Shaping an antibody interface against an AbiEii/AbiGii family toxin

The target, a nucleotidyl transferase of the AbiEii/AbiGii toxin family from the Terrabacteria group, or possibly one domain of it: ECLVGVPAAVAVPCMTIPWQIAQKLHAVTAVLEEPKVNDRAHDLVDLQLLEGLLLDADLMPTRSACIAIFEARAQHPWPPRVATLPHWPLIYAGALEGLDHLELARTVDAAAQAVQRFVARIDRATKR

The starting binder, an antibody Fv: VH: EVQLVQSGAEVKKPGESLKISCKGSGYISYYDMIGWVRQMPGEGLEWLGIILPYKPLTKYSPSFQGQVTISVDKSINTAYLHWSSLKASDTAMYFCARYDSRPYSDGLYIRYFDPWGQGTLVTVSS VL: EIQMTQSPSTLSASVGDRVTITCRASQSIDNYLAWYQQKPGKAPKLLIYKASTLHSGVPSRFSASGSGTEFTLTISGLQPDDFATYYCQQSYSVVIAFGQGTKVEIK

Modelled complex:
Amino acid sequence: ECLVGVPAAVAVPCMTIPWQIAQKLHAVTAVLEEPKVNDRAHDLVDLQLLEGLLLDADLMPTRSACIAIFEARAQHPWPPRVATLPHWPLIYAGALEGLDHLELARTVDAAAQAVQRFVARIDRATKR
Amino acid sequence: EVQLVQSGAEVKKPGESLKISCKGSGYISYYDMIGWVRQMPGEGLEWLGIILPYKPLTKYSPSFQGQVTISVDKSINTAYLHWSSLKASDTAMYFCARYDSRPYSDGLYIRYFDPWGQGTLVTVSS
Amino acid sequence: EIQMTQSPSTLSASVGDRVTITCRASQSIDNYLAWYQQKPGKAPKLLIYKASTLHSGVPSRFSASGSGTEFTLTISGLQPDDFATYYCQQSYSVVIAFGQGTKVEIK
């Protein structure tokens, strides 16, 4: 069964909410080798929105996706530290354009703190 | 030592275009931001906007959105403030300043304007 | 948009006086506040950042405190060189705002 005309094989494994969260958490926390610099501050907006879609959902599938992706990429460990970079305020502000009506952190620092709390919630998702 | 050197004073007529410059000398990181600040005669400081030259990205004060354009030429480490059509009410001193940063807390940064350019006086009169 | 309100707008004081300037934010800005000094015809100079940290080269007679919404700049033992206008600036939001300024006049 395809969602919105997308083939099921393409949509299911790569487009699920747990996998999107895991991929964005890995990307936004990556430490890149010179001369590249991490510009993924927009992922902090996306992660807040994705957390909102989950609300009270069971986070075990999300935790499993995070562990799998962080292990497969083998660049930095799960759980990551959510830090900012000096140039992120303007990148984050740009990502908020058109989203004034949504319940989102209005500064990149507050966004990093909110996402750090989300990481902690995911990591605590264990057995019943 | 980082210095910001602005273009010289300007006397213009309403309706004319103008582009003033702010050139950095010494080291300026690609990730530093440059702000523009207006000071009308006898009045306080008003922030116009800020640019991150690296991308570039800009954010304007809501009060000045659409009235001026901030741009950068990274190859000569120079930021610009540009009016397509000046008004008499644009008469003011215009400063640029680097929006510098220091580590504040683990993964967070405190910001402030330092250094400042010397200012460019723009006079618009009929 | 965060509004920054300074008081007083103008104050007159004598050399040697203790002067206090207040800056209030319309919402909490934690300690993301800077103070600047500006003399006529000159660019502003950074005095204080992070609400209370003196910038390099600033005389120790300057001090500042506050967090959240209420901040103060204090000059202990006012000197002739301190005749100037003082501005606070919040750096919490990317939409930057200055206070309207406080002019300190030496009697």
């Amino acid at each position: 069964e395809c969602l919105v005309g997308v083939p099921a094989a393409v949509a299911v494994p790569c487009m699920t909410i747990p996998w999107q969260i895991a991929q964005k958490l890995h990307a936004v926390t990556a430490v890149l080798e010179e001369p590249k610099v991490n510009d993924r501050a927009h992922d902090l907006v996306d992660l807040q929105l994705l957390e909102g879609l989950l609300l009270d959902a069971d986070l075990m599938p999300t935790r499993s996706a995070c562990i799998a992706i962080f292990e497969a990429r083998a660049q930095h460990p799960w759980p990551p530290r959510v830090a900012t970079l000096p140039h992120w305020p303007l990148i984050y502000a740009g990502a908020l354009e058109g989203l004034d009506h949504l319940e989102l952190a209005r500064t990149v620092d507050a966004a990093a703190q909110a996402v750090q709390r989300f990481v902690a919630r995911i990591d605590r998702a264990t057995k019943r | 030592e980082v210095q910001l050197v602005q273009s010289g004073a300007e006397v213009k007529k309403p309706g004319e275009s103008l582009k003033i410059s702010c050139k950095g000398s010494g080291y300026i990181s690609y990730y530093d931001m440059i702000g523009w600040v207006r000071q009308m005669p006898g009045e306080g400081l008003e922030w116009l906007g800020i640019i991150l030259p690296y991308k570039p990205l800009t954010k304007y004060s809501p009060s000045f959105q659409g009235q001026v354009t901030i741009s950068v030429d990274k190859s000569i480490n120079t930021a610009y403030l540009h009016w397509s059509s000046l008004k008499a009410s644009d008469t003011a001193m215009y400063f640029c300043a680097r929006y510098d940063s220091r580590p504040y807390s683990d993964g967070l940064y405190i910001r402030y304007f330092d250094p400042w350019g010397q200012g460019t006086l723009v006079t618009v009169s009929s | 948009e965060i509004q920054m309100t300074q008081s007083p707008s103008t104050l007159s004081a004598s050399v040697g006086d203790r002067v206090t300037i207040t800056c209030r934010a319309s919402q909490s800005i934690d300690n993301y506040l800077a103070w600047y000094q500006q003399k006529p015809g000159k660019a502003p100079k950074l005095l204080i950042y992070k609400a209370s940290t003196l910038h390099s080269g600033v005389p120790s007679r300057f001090s500042a405190s506050g967090s959240g919404t209420e901040f103060t700049l204090t000059i202990s033992g006012l000197q002739p060189d301190d005749f100037a206008t003082y501005y606070c600036q919040q750096s919490y939001s990317v939409v930057i705002a200055f206070g309207q300024g406080t002019k300190v006049e030496i009697k």

The site centres on target H87 to A93, a helical stretch, and the loop from R81 to P86 that precedes it. Target V37, D39 and T107 lie in other loops, and D109 and Q113 are helical. Binder residues are labelled heavy or light and numbered sequentially along each chain, not by an antibody scheme. Nothing here is measured: structures and outcomes alike are computed predictions. Each mutant is built on the best design so far, the incumbent, and compared with it.

We begin with light V94->W in CDR-L3, where valine rests against target A93. The predicted verdict is greatly reduced binding. The mutant has no reliable docked position, so its contacts cannot be read. A plausible inference is that the indole ring is too large for a place so close to the target helix.

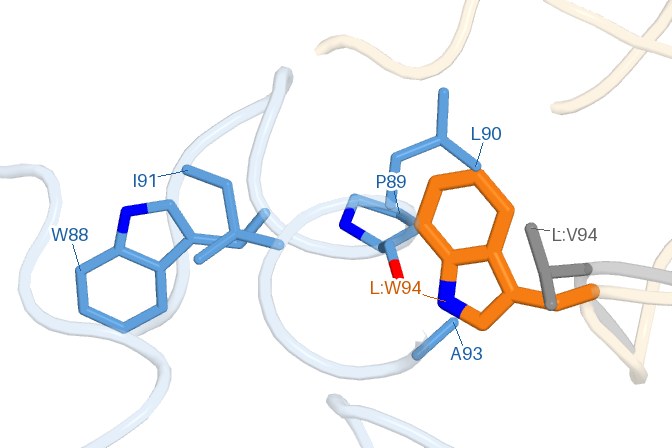
Light V94->W, overlaid on the earlier pose near target P89, L90 and A93, with the old side chain gray, the new one orange and target residues blue. In every panel, a dashed line is a polar contact in that particular model; a bond that most other predictions lack is treated as absent in the text.

Heavy L108, in CDR-H3, lies against target D109, and the substitution is L108->Y. The binder carrying it is predicted to underperform the incumbent by a wide margin. Its placement on the target is uncertain. Although tyrosine could in principle donate a hydrogen bond to aspartate, its long, rigid ring may not fit where leucine does.

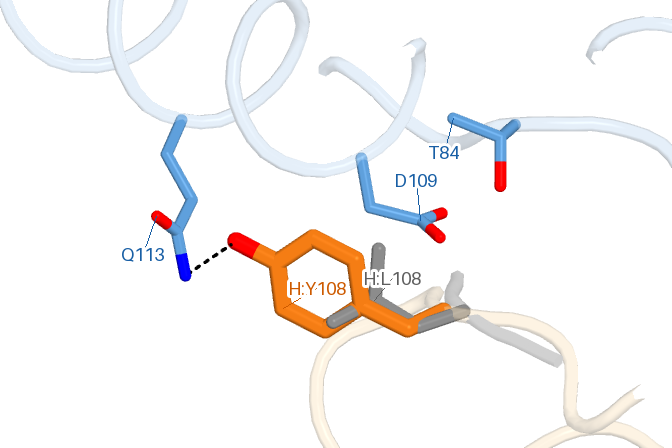
Heavy L108->Y with target T84, D109 and Q113.

Heavy M33->Y replaces a CDR-H1 methionine that touches target L90. The modelled consequence is that binding worsens sharply, and no dependable complex emerges. Perhaps the surrounding side chains, as they stand, accommodate a flexible methionine more easily than a ring. The starting design remains the incumbent.

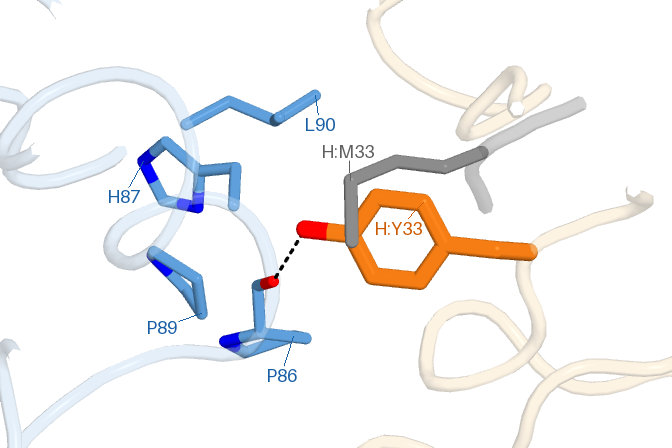
Heavy M33->Y with target P86, H87, P89 and L90.

In the same loop, heavy Y31->S changes a tyrosine that contacts target V37 and H87. With this substitution, predicted binding comes out stronger than for the incumbent. Serine keeps the contact with target H87 and trades V37 for P86. A smaller side chain may let the loop settle closer to the start of the helix. This mutant becomes the incumbent.

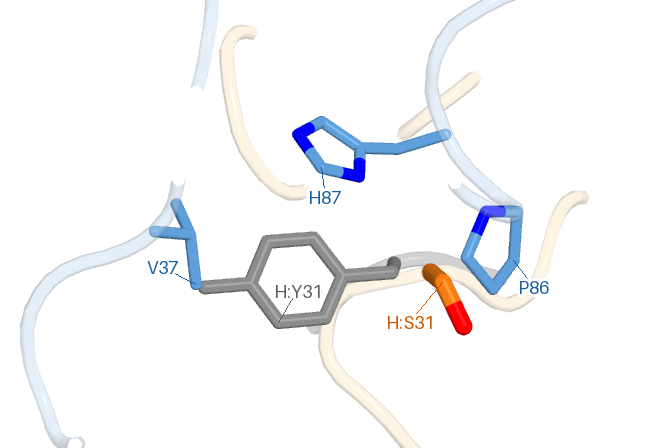
Heavy Y31->S with target V37, P86 and H87.

Heavy R111->F alters a CDR-H3 arginine that lies against target P86 and P89 and hydrogen bonds to the P86 backbone. Computed affinity turns out higher. Phenylalanine keeps both proline contacts without the hydrogen bond, while heavy K59 loses a contact with target L90. Aromatic faces stack well on proline rings, and removing a partly buried charge probably helps too. Heavy F111 is carried forward with S31.

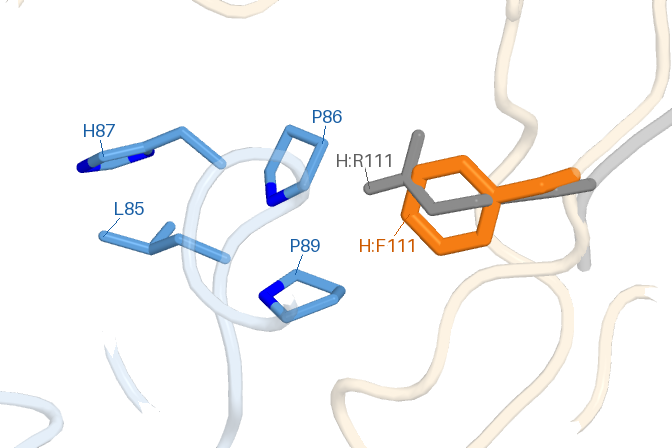
Heavy R111->F with target L85, P86, H87 and P89.

Heavy M33->F returns to the methionine beside target L90. The predicted verdict is much weaker binding. The model cannot place this mutant with confidence. Phenylalanine is a reasonable partner for leucine in general, so the result suggests that nonpolar bulk alone does not satisfy this position.

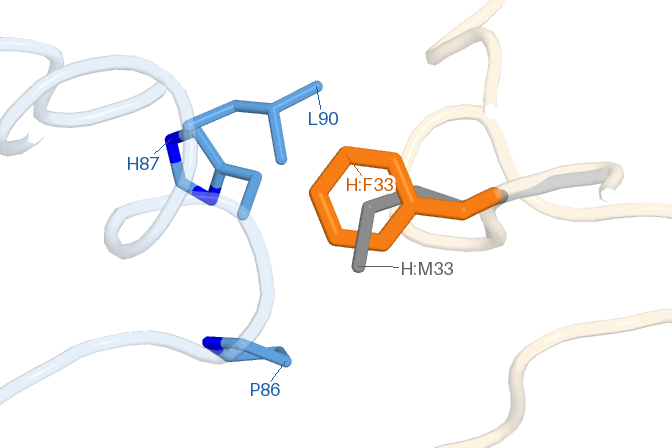
Heavy M33->F, overlaid on the earlier pose near target P86, H87 and L90.

In CDR-H2, heavy Y54 both leans on target D39 and hydrogen bonds to it. The mutant carrying Y54->R is predicted to fall far short of the incumbent. It has no trustworthy binding orientation, despite offering a positive charge to an acidic residue. Heavy K55 already forms a salt bridge with target D39 in the starting design, so a second cation may add little while sacrificing the ring's fit.

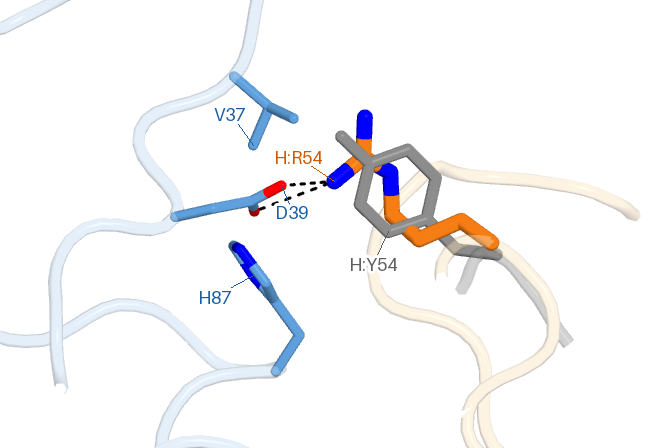
Heavy Y54->R with target V37, D39 and H87.

Heavy D106->S changes a CDR-H3 aspartate that contacts target R81 and forms a salt bridge with it. In the prediction, binding holds. Serine only grazes the arginine, so the ion pair appears dispensable, perhaps because water competes well for both charges. The incumbent keeps its aspartate.

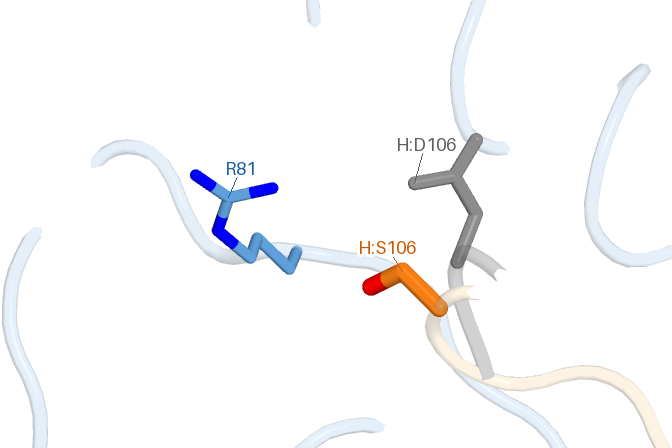
Heavy D106->S with target R81.

Heavy I50, in CDR-H2, is another neighbour of target L90. With I50->M, modelled binding comes out far weaker than for the incumbent. No convincing complex is found, although the side chains are similar in size and both nonpolar. The compact, branched shape of isoleucine may support the leucine in a way that a longer, more mobile chain cannot.

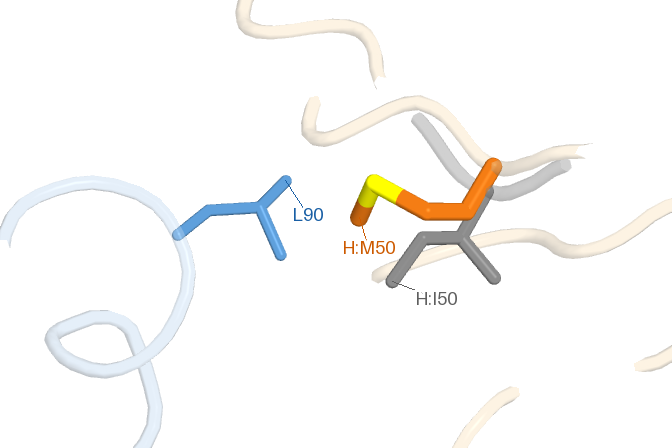
Heavy I50->M, overlaid on the earlier pose near target L90.

Light Y32->L replaces a CDR-L1 tyrosine that hydrogen bonds to target D109. Predicted affinity turns out essentially unchanged. Leucine makes no lasting contact with the target, which suggests that this hydrogen bond contributes little on balance. The substitution is not adopted.

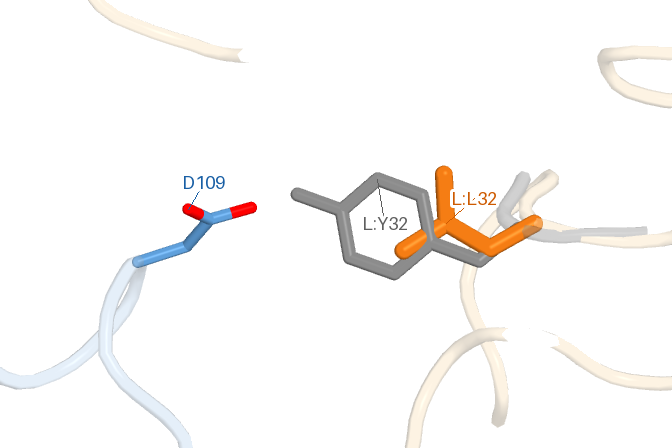
Light Y32->L with target D109.

Heavy S31->T adds a methyl group to the serine that touches target P86 and H87. The computed verdict is roughly unchanged binding. Threonine contacts only target H87, and heavy Y54 no longer lies snugly against target D39. The position seems to tolerate this modest enlargement without profiting from it, and serine stays.

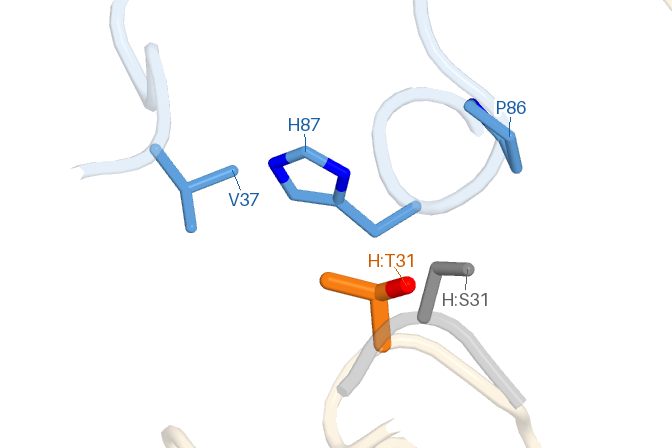
Heavy S31->T with target V37, P86 and H87.

Heavy M33->Y is now made in the incumbent containing heavy S31 and F111, again replacing the methionine that touches target L90. This binder is predicted to outperform the incumbent, and takes its place. The tyrosine contacts target H87 and L90 and hydrogen bonds to the backbone of P86, while heavy K59 regains its contact with target L90.

Phenylalanine fares badly in this same background, which points to the hydroxyl as the useful feature. Yet tyrosine itself fares badly in the starting design. Heavy R111->F may have freed the target P86 backbone for a new donor, or heavy Y31->S may have made room; these mutants do not separate the two explanations. The value of a substitution can depend on its neighbours.

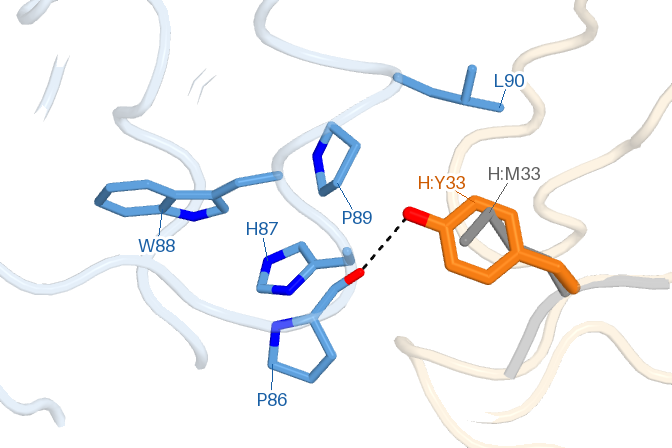
Heavy M33->Y with target P86, H87, P89 and L90.

Heavy S31->N acts on a serine that now touches only target P86. The modelled consequence is that binding holds. Asparagine preserves that contact, consistent with a position that accepts several small polar residues. Serine is retained.

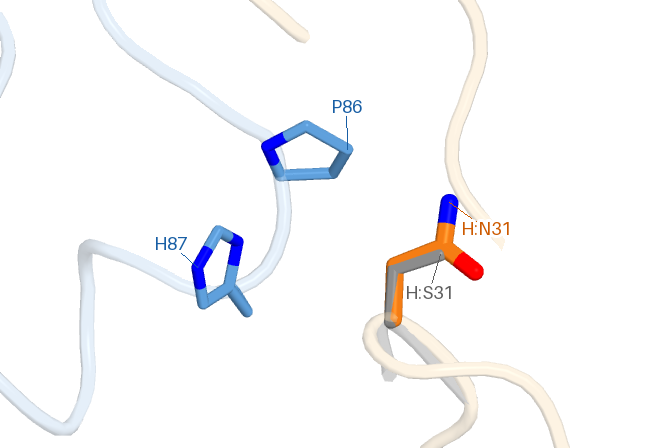
Heavy S31->N with target P86 and H87.

Heavy I28, in CDR-H1, has no persistent contact with the target. With I28->L, predicted binding comes out about equal to the incumbent's. Leucine also stays clear of the target, so exchanging these isomers presumably leaves the interface undisturbed. The incumbent stands.

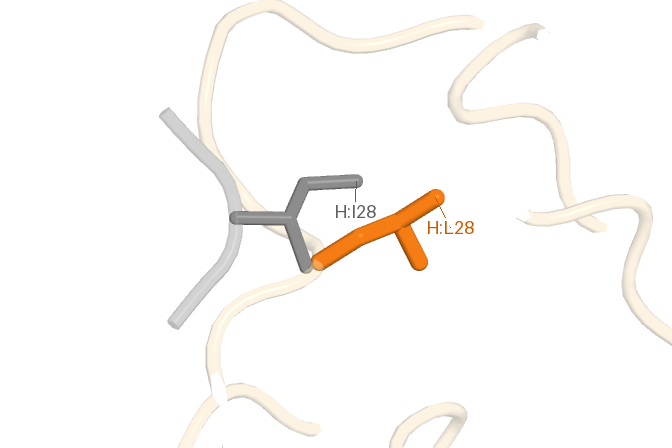
Heavy I28->L, with no target residue close enough to be drawn.

Heavy Y109->R replaces a CDR-H3 tyrosine that lies along target T84, L85 and P86. Computed affinity turns out far lower, and the mutant's position on the target is unresolved. This uncharged stretch probably suits a broad ring better than a flexible cation that is costly to remove from water. Tyrosine is kept.

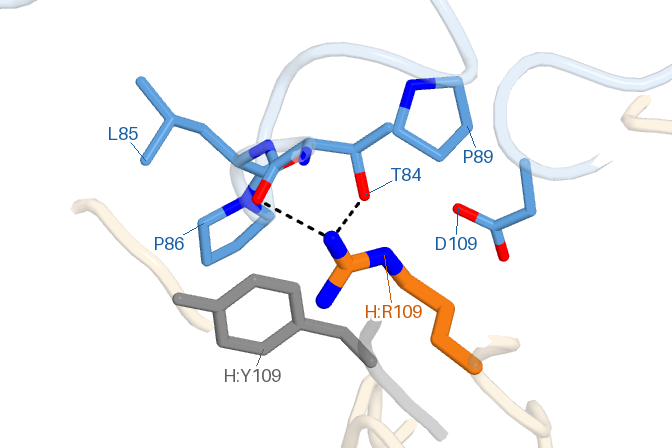
Heavy Y109->R with target T84, L85 and P86.

The best design overall combines heavy Y31->S, R111->F and M33->Y. It is predicted to bind far better than the starting Fv, and its interface is modelled with confidence.

Its sequence is: VH: EVQLVQSGAEVKKPGESLKISCKGSGYISYSDYIGWVRQMPGEGLEWLGIILPYKPLTKYSPSFQGQVTISVDKSINTAYLHWSSLKASDTAMYFCARYDSRPYSDGLYIFYFDPWGQGTLVTVSS VL: EIQMTQSPSTLSASVGDRVTITCRASQSIDNYLAWYQQKPGKAPKLLIYKASTLHSGVPSRFSASGSGTEFTLTISGLQPDDFATYYCQQSYSVVIAFGQGTKVEIK

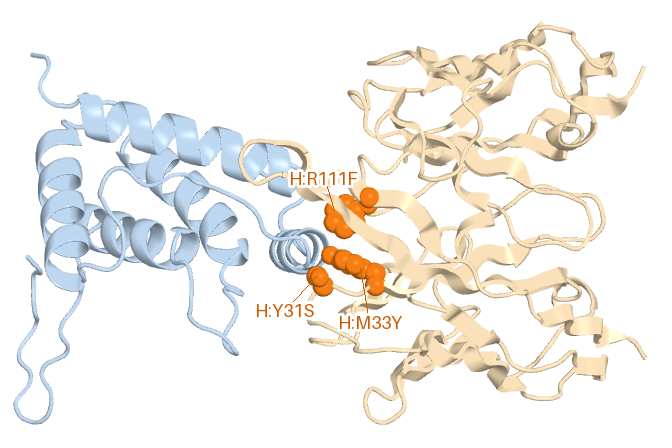
The whole final complex, with the target pale blue, the binder pale orange and side chains that differ from the start as orange spheres.

The predictions favor a closely fitted, largely nonpolar surface over target T84 to A93. Aromatic rings at heavy 109 and 111 cover the loop and its neighbouring prolines, and heavy G107 hydrogen bonds to target T84, including backbone to backbone. Heavy I50, heavy L57 and light V94 provide branched aliphatic partners for target L90. Heavy 31 does best with a small polar residue, and heavy 33 with tyrosine, whose hydroxyl reaches the target P86 backbone, though this gain is seen only with heavy S31 and F111 in place. At target D39, the favored arrangement keeps heavy Y54 beside the salt bridge from heavy K55.

The same predictions argue against large rings at light 94 and heavy 108, phenylalanine at heavy 33, methionine at heavy 50, and arginine at heavy 54, 109 or 111. The salt bridge to target R81 and the hydrogen bond to target D109 can each be given up at little predicted cost. What this target appears to reward most is accurate packing from P86 to L90, with a well-placed hydrogen bond to its backbone.